The target is a bacterial CULT domain-containing protein.

Target sequence: MFLYISHHSNQIQNKTDFLRETSKEQEKVVDEEEVIVCRNCKSVITTLDKVISQNGKHIHFFVNPLGIIFEIGCFLSAKGCVETGDSTLEYTWFPGYEWRISTCSSCNLHLGWRYSSGAKSFYGLILERLLY

Starting binder sequence: NREERLRKMLRNMDESDLRSILIQLIRIRGKRLGDSEEERAQLAIVYDLSKEEMEEAIVIFVRELKRNQ

Folding the sequences together gives this model.
Amino acid sequence: MFLYISHHSNQIQNKTDFLRETSKEQEKVVDEEEVIVCRNCKSVITTLDKVISQNGKHIHFFVNPLGIIFEIGCFLSAKGCVETGDSTLEYTWFPGYEWRISTCSSCNLHLGWRYSSGAKSFYGLILERLLY
Amino acid sequence: NREERLRKMLRNMDESDLRSILIQLIRIRGKRLGDSEEERAQLAIVYDLSKEEMEEAIVIFVRELKRNQ
């Protein structure tokens, strides 16, 4: 079976626009500490003001060696996560960044990875495992 | 079922994200099979596929990778 393609995209803007549109209808003050919680146990993982871009995008789609597709959001910090294992560059999706597995500190659900390169770090979190 | 959830996810993606996923799958398969010639041939045509062709190709690759575990 053989394969085919084509095109360009920007998903990060659509998520941001959705959140802004919801806020406009209520004239709500933008709450930079609006919480993002673990889907499984509802403990606080991070907040909306921690959203960042990496390589020009907040949202990335990555596939692991088993063919599992992850929708990853990039965050500057995620205080509700804990990391396990040693850092490694092996199979990293962000060139130059080592990663460690990040799990929910309360229920241990795998939420993503912490990426580090020298003094720089960020979290790549699996968006379907979070609730906004 | 899982395949139906995958198709729904892909339908809501734009073409550049679909292409990124498909390229990643082609490379994973090529590495698993050790067939760099087929991998290169598949990569060469990725930019010629329509959105629907990419969606279907991704489903086929994911199904193949699961079956060969």

All structures and binding effects described here are computed predictions, not measurements.

Problem: The binder's I21 lies against the target's F61, V63 and I69, while its K66 has no steady partner. What do I21L and K66Q do?

Solution: Predicted affinity rises, and this becomes the running best. In a different pose, L21 meets V63 and I69, and Q66 hydrogen-bonds to the backbone of target G67. Either the leucine's shape or the new bond could be responsible.

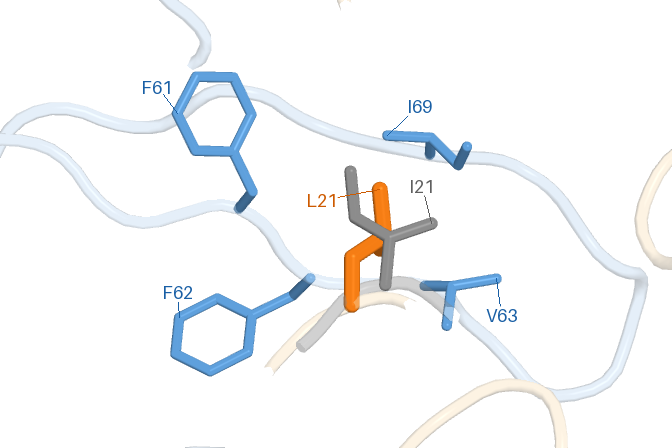
I21L beside target F61, F62, V63 and I69, with the old side chain gray, the new one orange and target residues blue. Here and below, any dashes link polar atoms that lie close in one sampled model; the text counts only contacts that most of the models share.

Problem: Binder S16 hydrogen-bonds to target K57, and Q66 to the G67 backbone. How do S16I and Q66N fare?

Solution: The variant is predicted to bind worse and is dropped. The pose shifts and both bonds disappear. Isoleucine has no hydroxyl to offer, and asparagine, which only grazes target L66, may be too short.

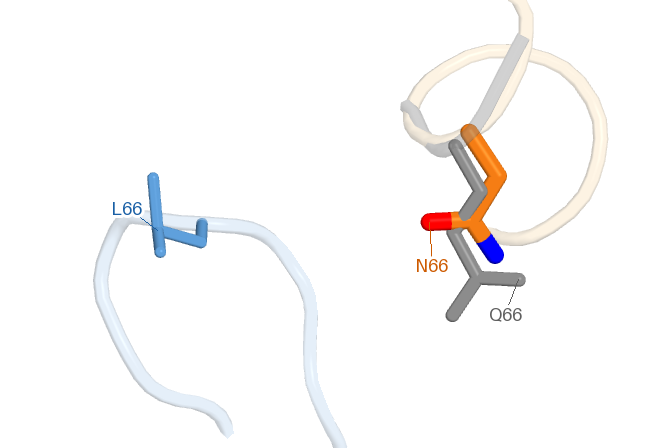
Q66N near target L66, with the old binder laid onto the new pose.

Problem: Binder R2 has no steady target contact, and I28 rests on target V63 and P65. What follows from R2E and I28L?

Solution: Predicted affinity increases, so both mutations are kept. E2 has no partner either, and L28 covers the same residues as before. Leucine may fit this nonpolar patch better, but the contacts do not explain the gain.

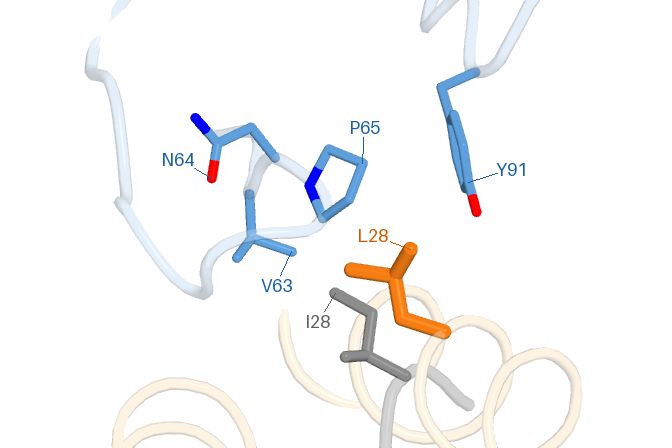
I28L with target V63, N64, P65 and Y91.

Problem: Binder D17 forms a salt bridge with target K57 and touches F61, while L21 now sits against F62, V63 and I69. What about D17T with L21F?

Solution: Predicted binding is greatly reduced, and the running best stands. The binder cannot be placed reliably, so its new contacts are unknown. Losing the negative charge, crowding in a ring, or both may be to blame.

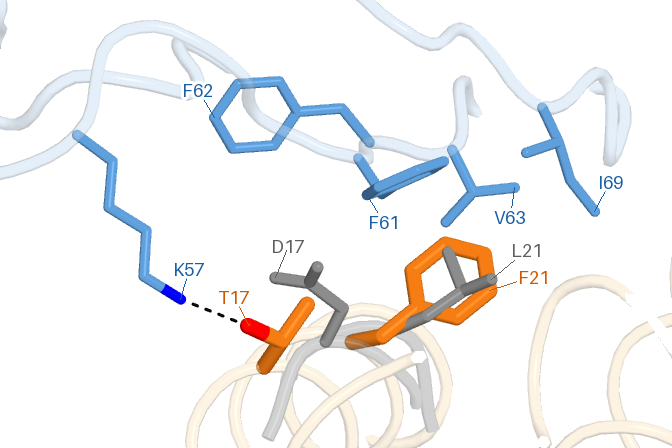
L21F and D17T with target K57, F61, F62, V63 and I69.

Problem: Binder L21 covers that same hydrophobic patch, and L65 lies against target G67. How do L21A and L65I compare?

Solution: Predicted affinity falls, and neither is kept. A21 only brushes V63, and I65 only brushes L66 and G67. Alanine probably leaves the patch underfilled, though its effect is not isolated.

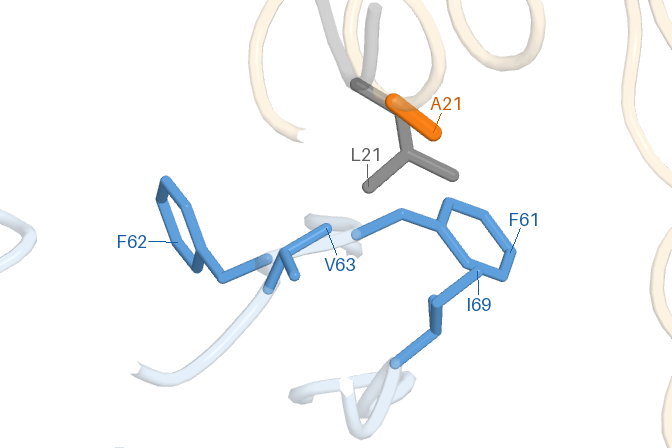
L21A with target F61, F62, V63 and I69.

Problem: Neither N12 nor I26 of the binder holds a steady target contact. What happens with N12R and I26V?

Solution: Predicted binding is improved, giving a new running best. R12 forms a salt bridge with target E71, while V26 still has no partner. Arginine's reach and positive charge are the likelier explanation, although the mutations are only tried together.

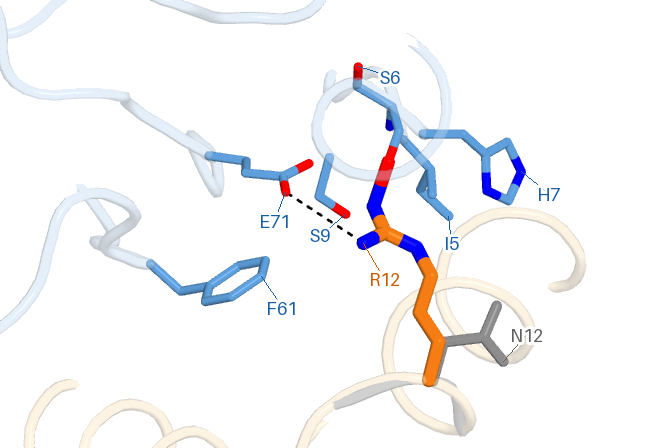
N12R with target I5, S6, H7, S9, F61 and E71, the old binder laid onto the new pose.

Problem: Binder K31 grazes target Y91, and Q66 touches G67 and bonds to its backbone. What do K31E and Q66H do?

Solution: Predicted binding is essentially unchanged, and the running best stays. E31 leaves Y91, binder L21 and L28 lose V63, and L65 loses G67. H66 retains the backbone bond, suggesting that histidine can stand in for glutamine.

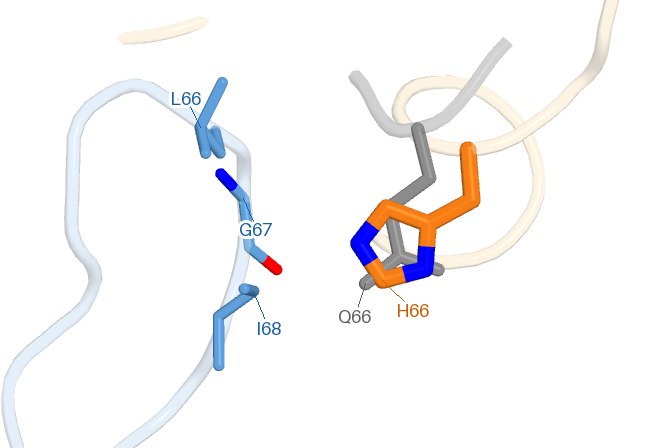
Q66H with target L66, G67 and I68.

Problem: Binder R5 has no steady partner, and L25 rests on target V63. How does the design respond to R5W and L25Y?

Solution: It is predicted to bind far worse and is discarded. W5 finds no partner. Y25 reaches V63, G67 and I69 and bonds to the G67 backbone, but binder Q66 loses its own bond there, L28 loses V63 and L65 loses G67. The bulky ring may gain contacts at its neighbours' expense.

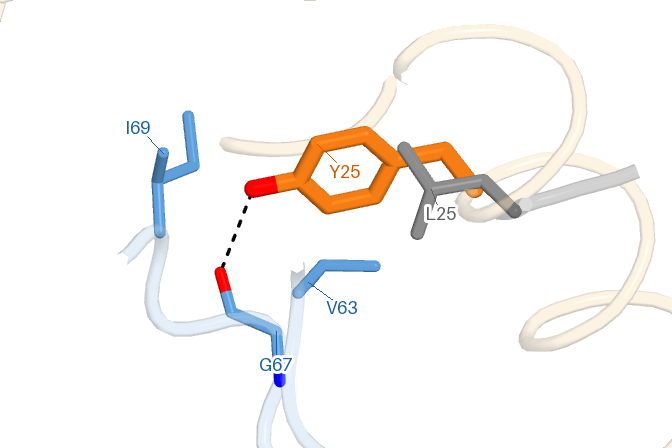
L25Y with target V63, G67 and I69.

Problem: Binder L6 makes glancing contact with target I69, and L65 lies against G67. What comes of L6A and L65Q?

Solution: The pair is predicted to be advantageous and joins the running best. A6 still grazes I69. Q65 keeps the G67 contact and hydrogen-bonds to the backbone of target P65, while binder R32 loses its bond there. An amide plausibly suits this exposed backbone, but L6A may also contribute.

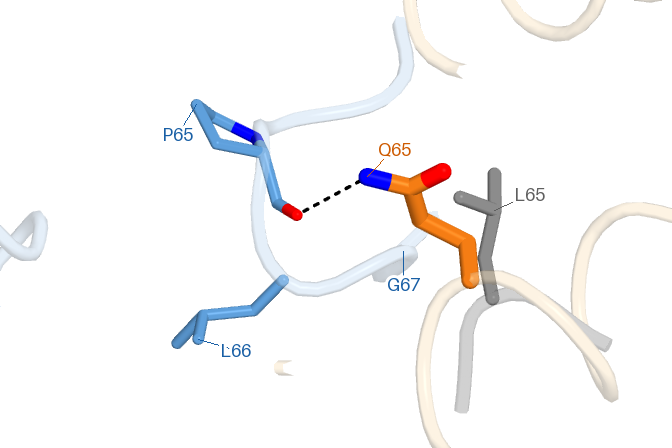
L65Q with target P65, L66 and G67.

Problem: Binder Q24 bonds to the backbone of target F61 and V63 and touches F62 and V63, while Q66 bonds to G67. What about Q24R and Q66Y?

Solution: Predicted affinity decreases sharply, so the running best is retained. R24 keeps only F62, and Y66 just brushes target I68. Binder R5 gains a bond to the I69 backbone, but L28 loses V63 and Q65 loses its P65 bond. Glutamine both donates and accepts hydrogen bonds, which probably suits a strand edge better than arginine, a donor only.

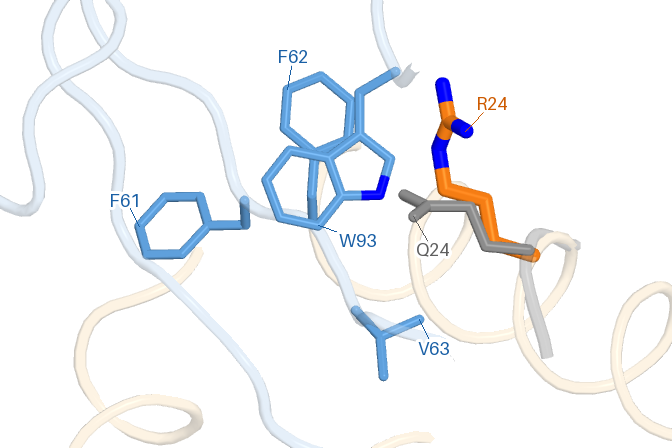
Q24R with target F61, F62, V63 and W93.

Problem: Binder Q65 and Q66 bond to the backbone of target P65 and G67, respectively. What is the effect of Q65I and Q66H?

Solution: The pair is predicted to be tolerated, with no clear gain, and is not adopted. I65 lies against target L66 and G67, and H66 bonds to the L66 backbone. Binder L28, V62 and Q69 lose contacts. The Q65 bond thus seems dispensable, perhaps because nonpolar contact compensates.

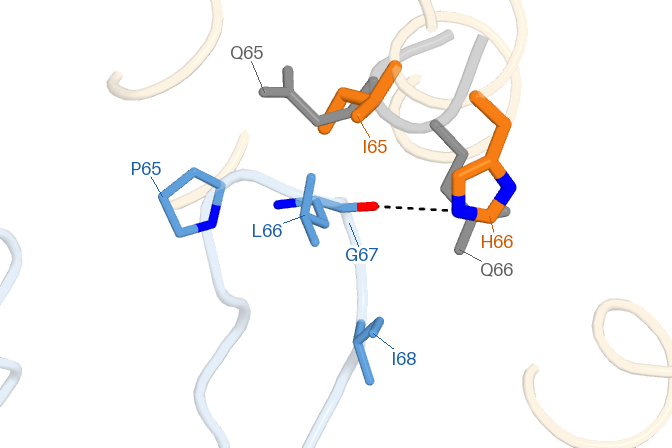
Q65I and Q66H with target P65, L66, G67 and I68.

Problem: Binder L25 rests on target V63, and Q69 on target L66. How do L25I and Q69V fare?

Solution: Predicted binding is reduced, and both are dropped. I25 hardly reaches V63, and V69 has no steady contact. Binder R5, R32 and F61 gain contacts, but Q65 and Q66 lose their backbone bonds. Branching close to the backbone may deny both new side chains the necessary reach.

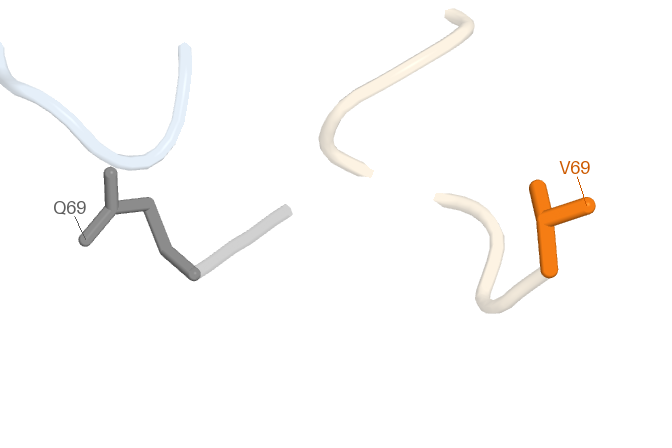
Q69V, with the old binder laid onto the new pose and no target residue close enough to draw.

Problem: Binder L21 covers target F62, V63 and I69, and Q66 bonds to G67. What do L21M and Q66L bring?

Solution: Predicted affinity falls steeply, leaving the running best in place. M21 trades V63 for F61, binder E2 picks up target I68, and L66 only skims the target. Leucine's side chain cannot hydrogen-bond, a likely cost, though methionine may share the blame.

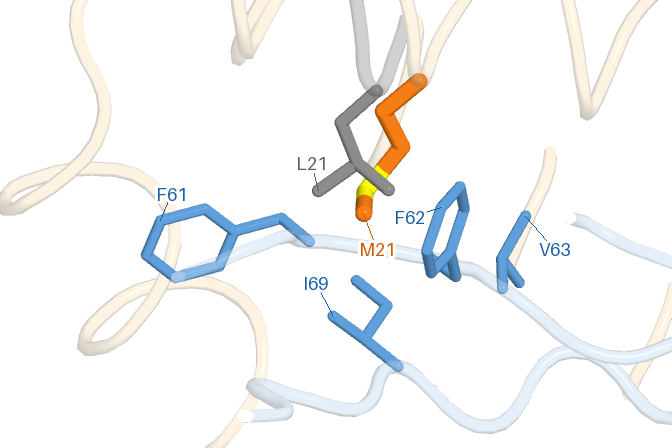
L21M with target F61, F62, V63 and I69.

Problem: Binder L25 and L28 both touch target V63, and L28 also meets P65. What happens with L25I and L28P?

Solution: The pair is predicted to be highly damaging and is set aside. I25 again grazes V63, and P28 has no steady contact. Binder E2, R5 and L10 gain contacts, but Q24 loses its packing against V63, and Q65 and Q66 lose their bonds. Since the earlier L25I variant suffers less, proline probably adds harm by distorting the second helix.

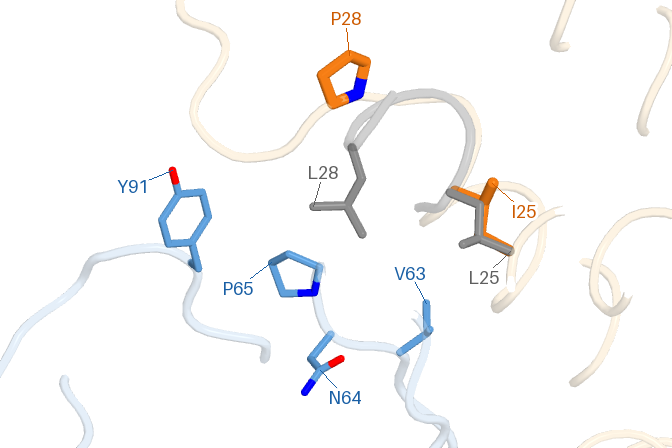
L28P and L25I with target V63, N64, P65 and Y91.

Problem: Binder L25 lies against target V63, while Q65 bonds to P65 and touches G67. What about L25D and Q65L?

Solution: The variant is predicted to bind much worse and is not kept. The pose shifts, D25 has no partner, and L65 retains only G67. Binder Q24 and L28 lose V63, while R5 bonds to the I69 backbone. Leucine occupies position 65 in earlier running bests, so a charge facing nonpolar V63 is the stronger suspect.

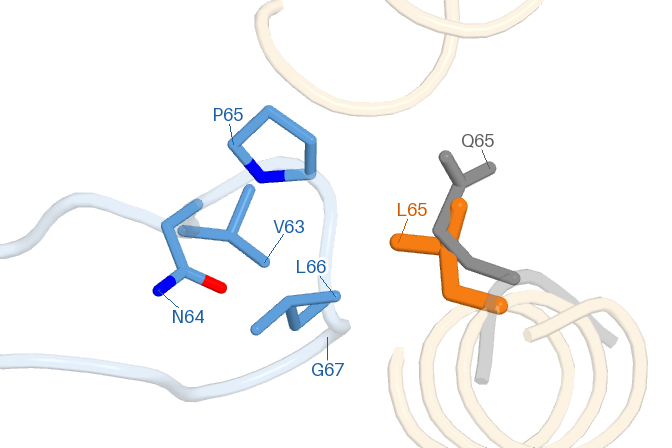
Q65L with target V63, N64, P65, L66 and G67.

Problem: Binder D17 pairs with target K57 and touches F61, and Q69 rests on L66. What follows from D17Y and Q69G?

Solution: Predicted affinity decreases greatly, and the running best stays. No trustworthy pose emerges, as with the earlier D17 replacement. This suggests that the salt bridge helps position the binder, although a second mutation accompanies it each time.

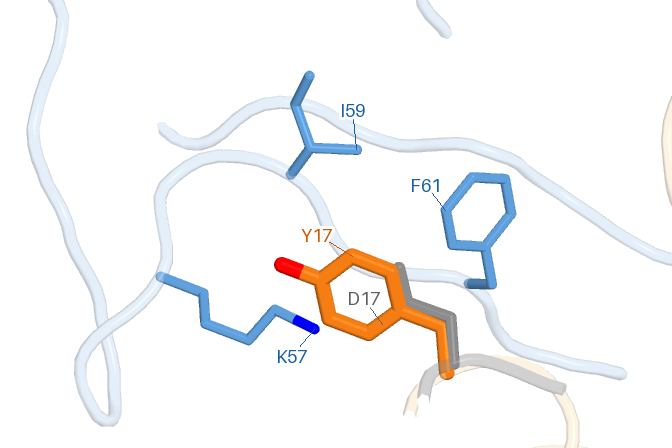
D17Y with target K57, I59 and F61, the variant laid onto the earlier design's pose.

The overall best design carries R2E, L6A, N12R, I21L, I26V, I28L, L65Q and K66Q. It is predicted to bind far better than the start, with a confidently modelled interface.

Final binder sequence: NEEERARKMLRRMDESDLRSLLIQLVRLRGKRLGDSEEERAQLAIVYDLSKEEMEEAIVIFVREQQRNQ

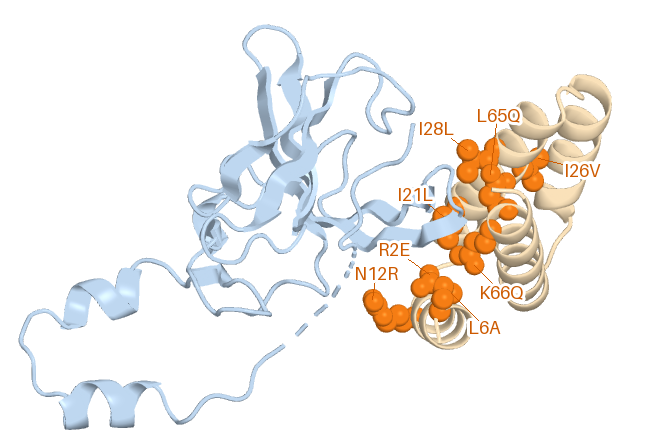
The final complex, with the target pale blue, the binder pale orange and side chains that differ from the start as orange spheres.

The predictions favor covering the target's F61, F62, V63, P65 and I69 with moderately sized hydrophobic side chains: leucines at binder positions 21, 25 and 28, supported by M9, M13 and V62. They also favor polar partners for the target's backbone, with Q24 at F61 and V63, and glutamine or histidine at position 66 near G67. Position 65 is more permissive, accepting glutamine or, alongside H66, isoleucine. Around this core, the final model pairs binder D17 with target K57, R12 with E71 and R5 with E128.

With the caveat that every trial changes two residues, the predictions argue against aromatic rings at positions 21 and 25, alanine at 21, a negative charge at 25 and proline at 28. They likewise disfavor giving up D17, Q24 or the backbone hydrogen bond from position 66.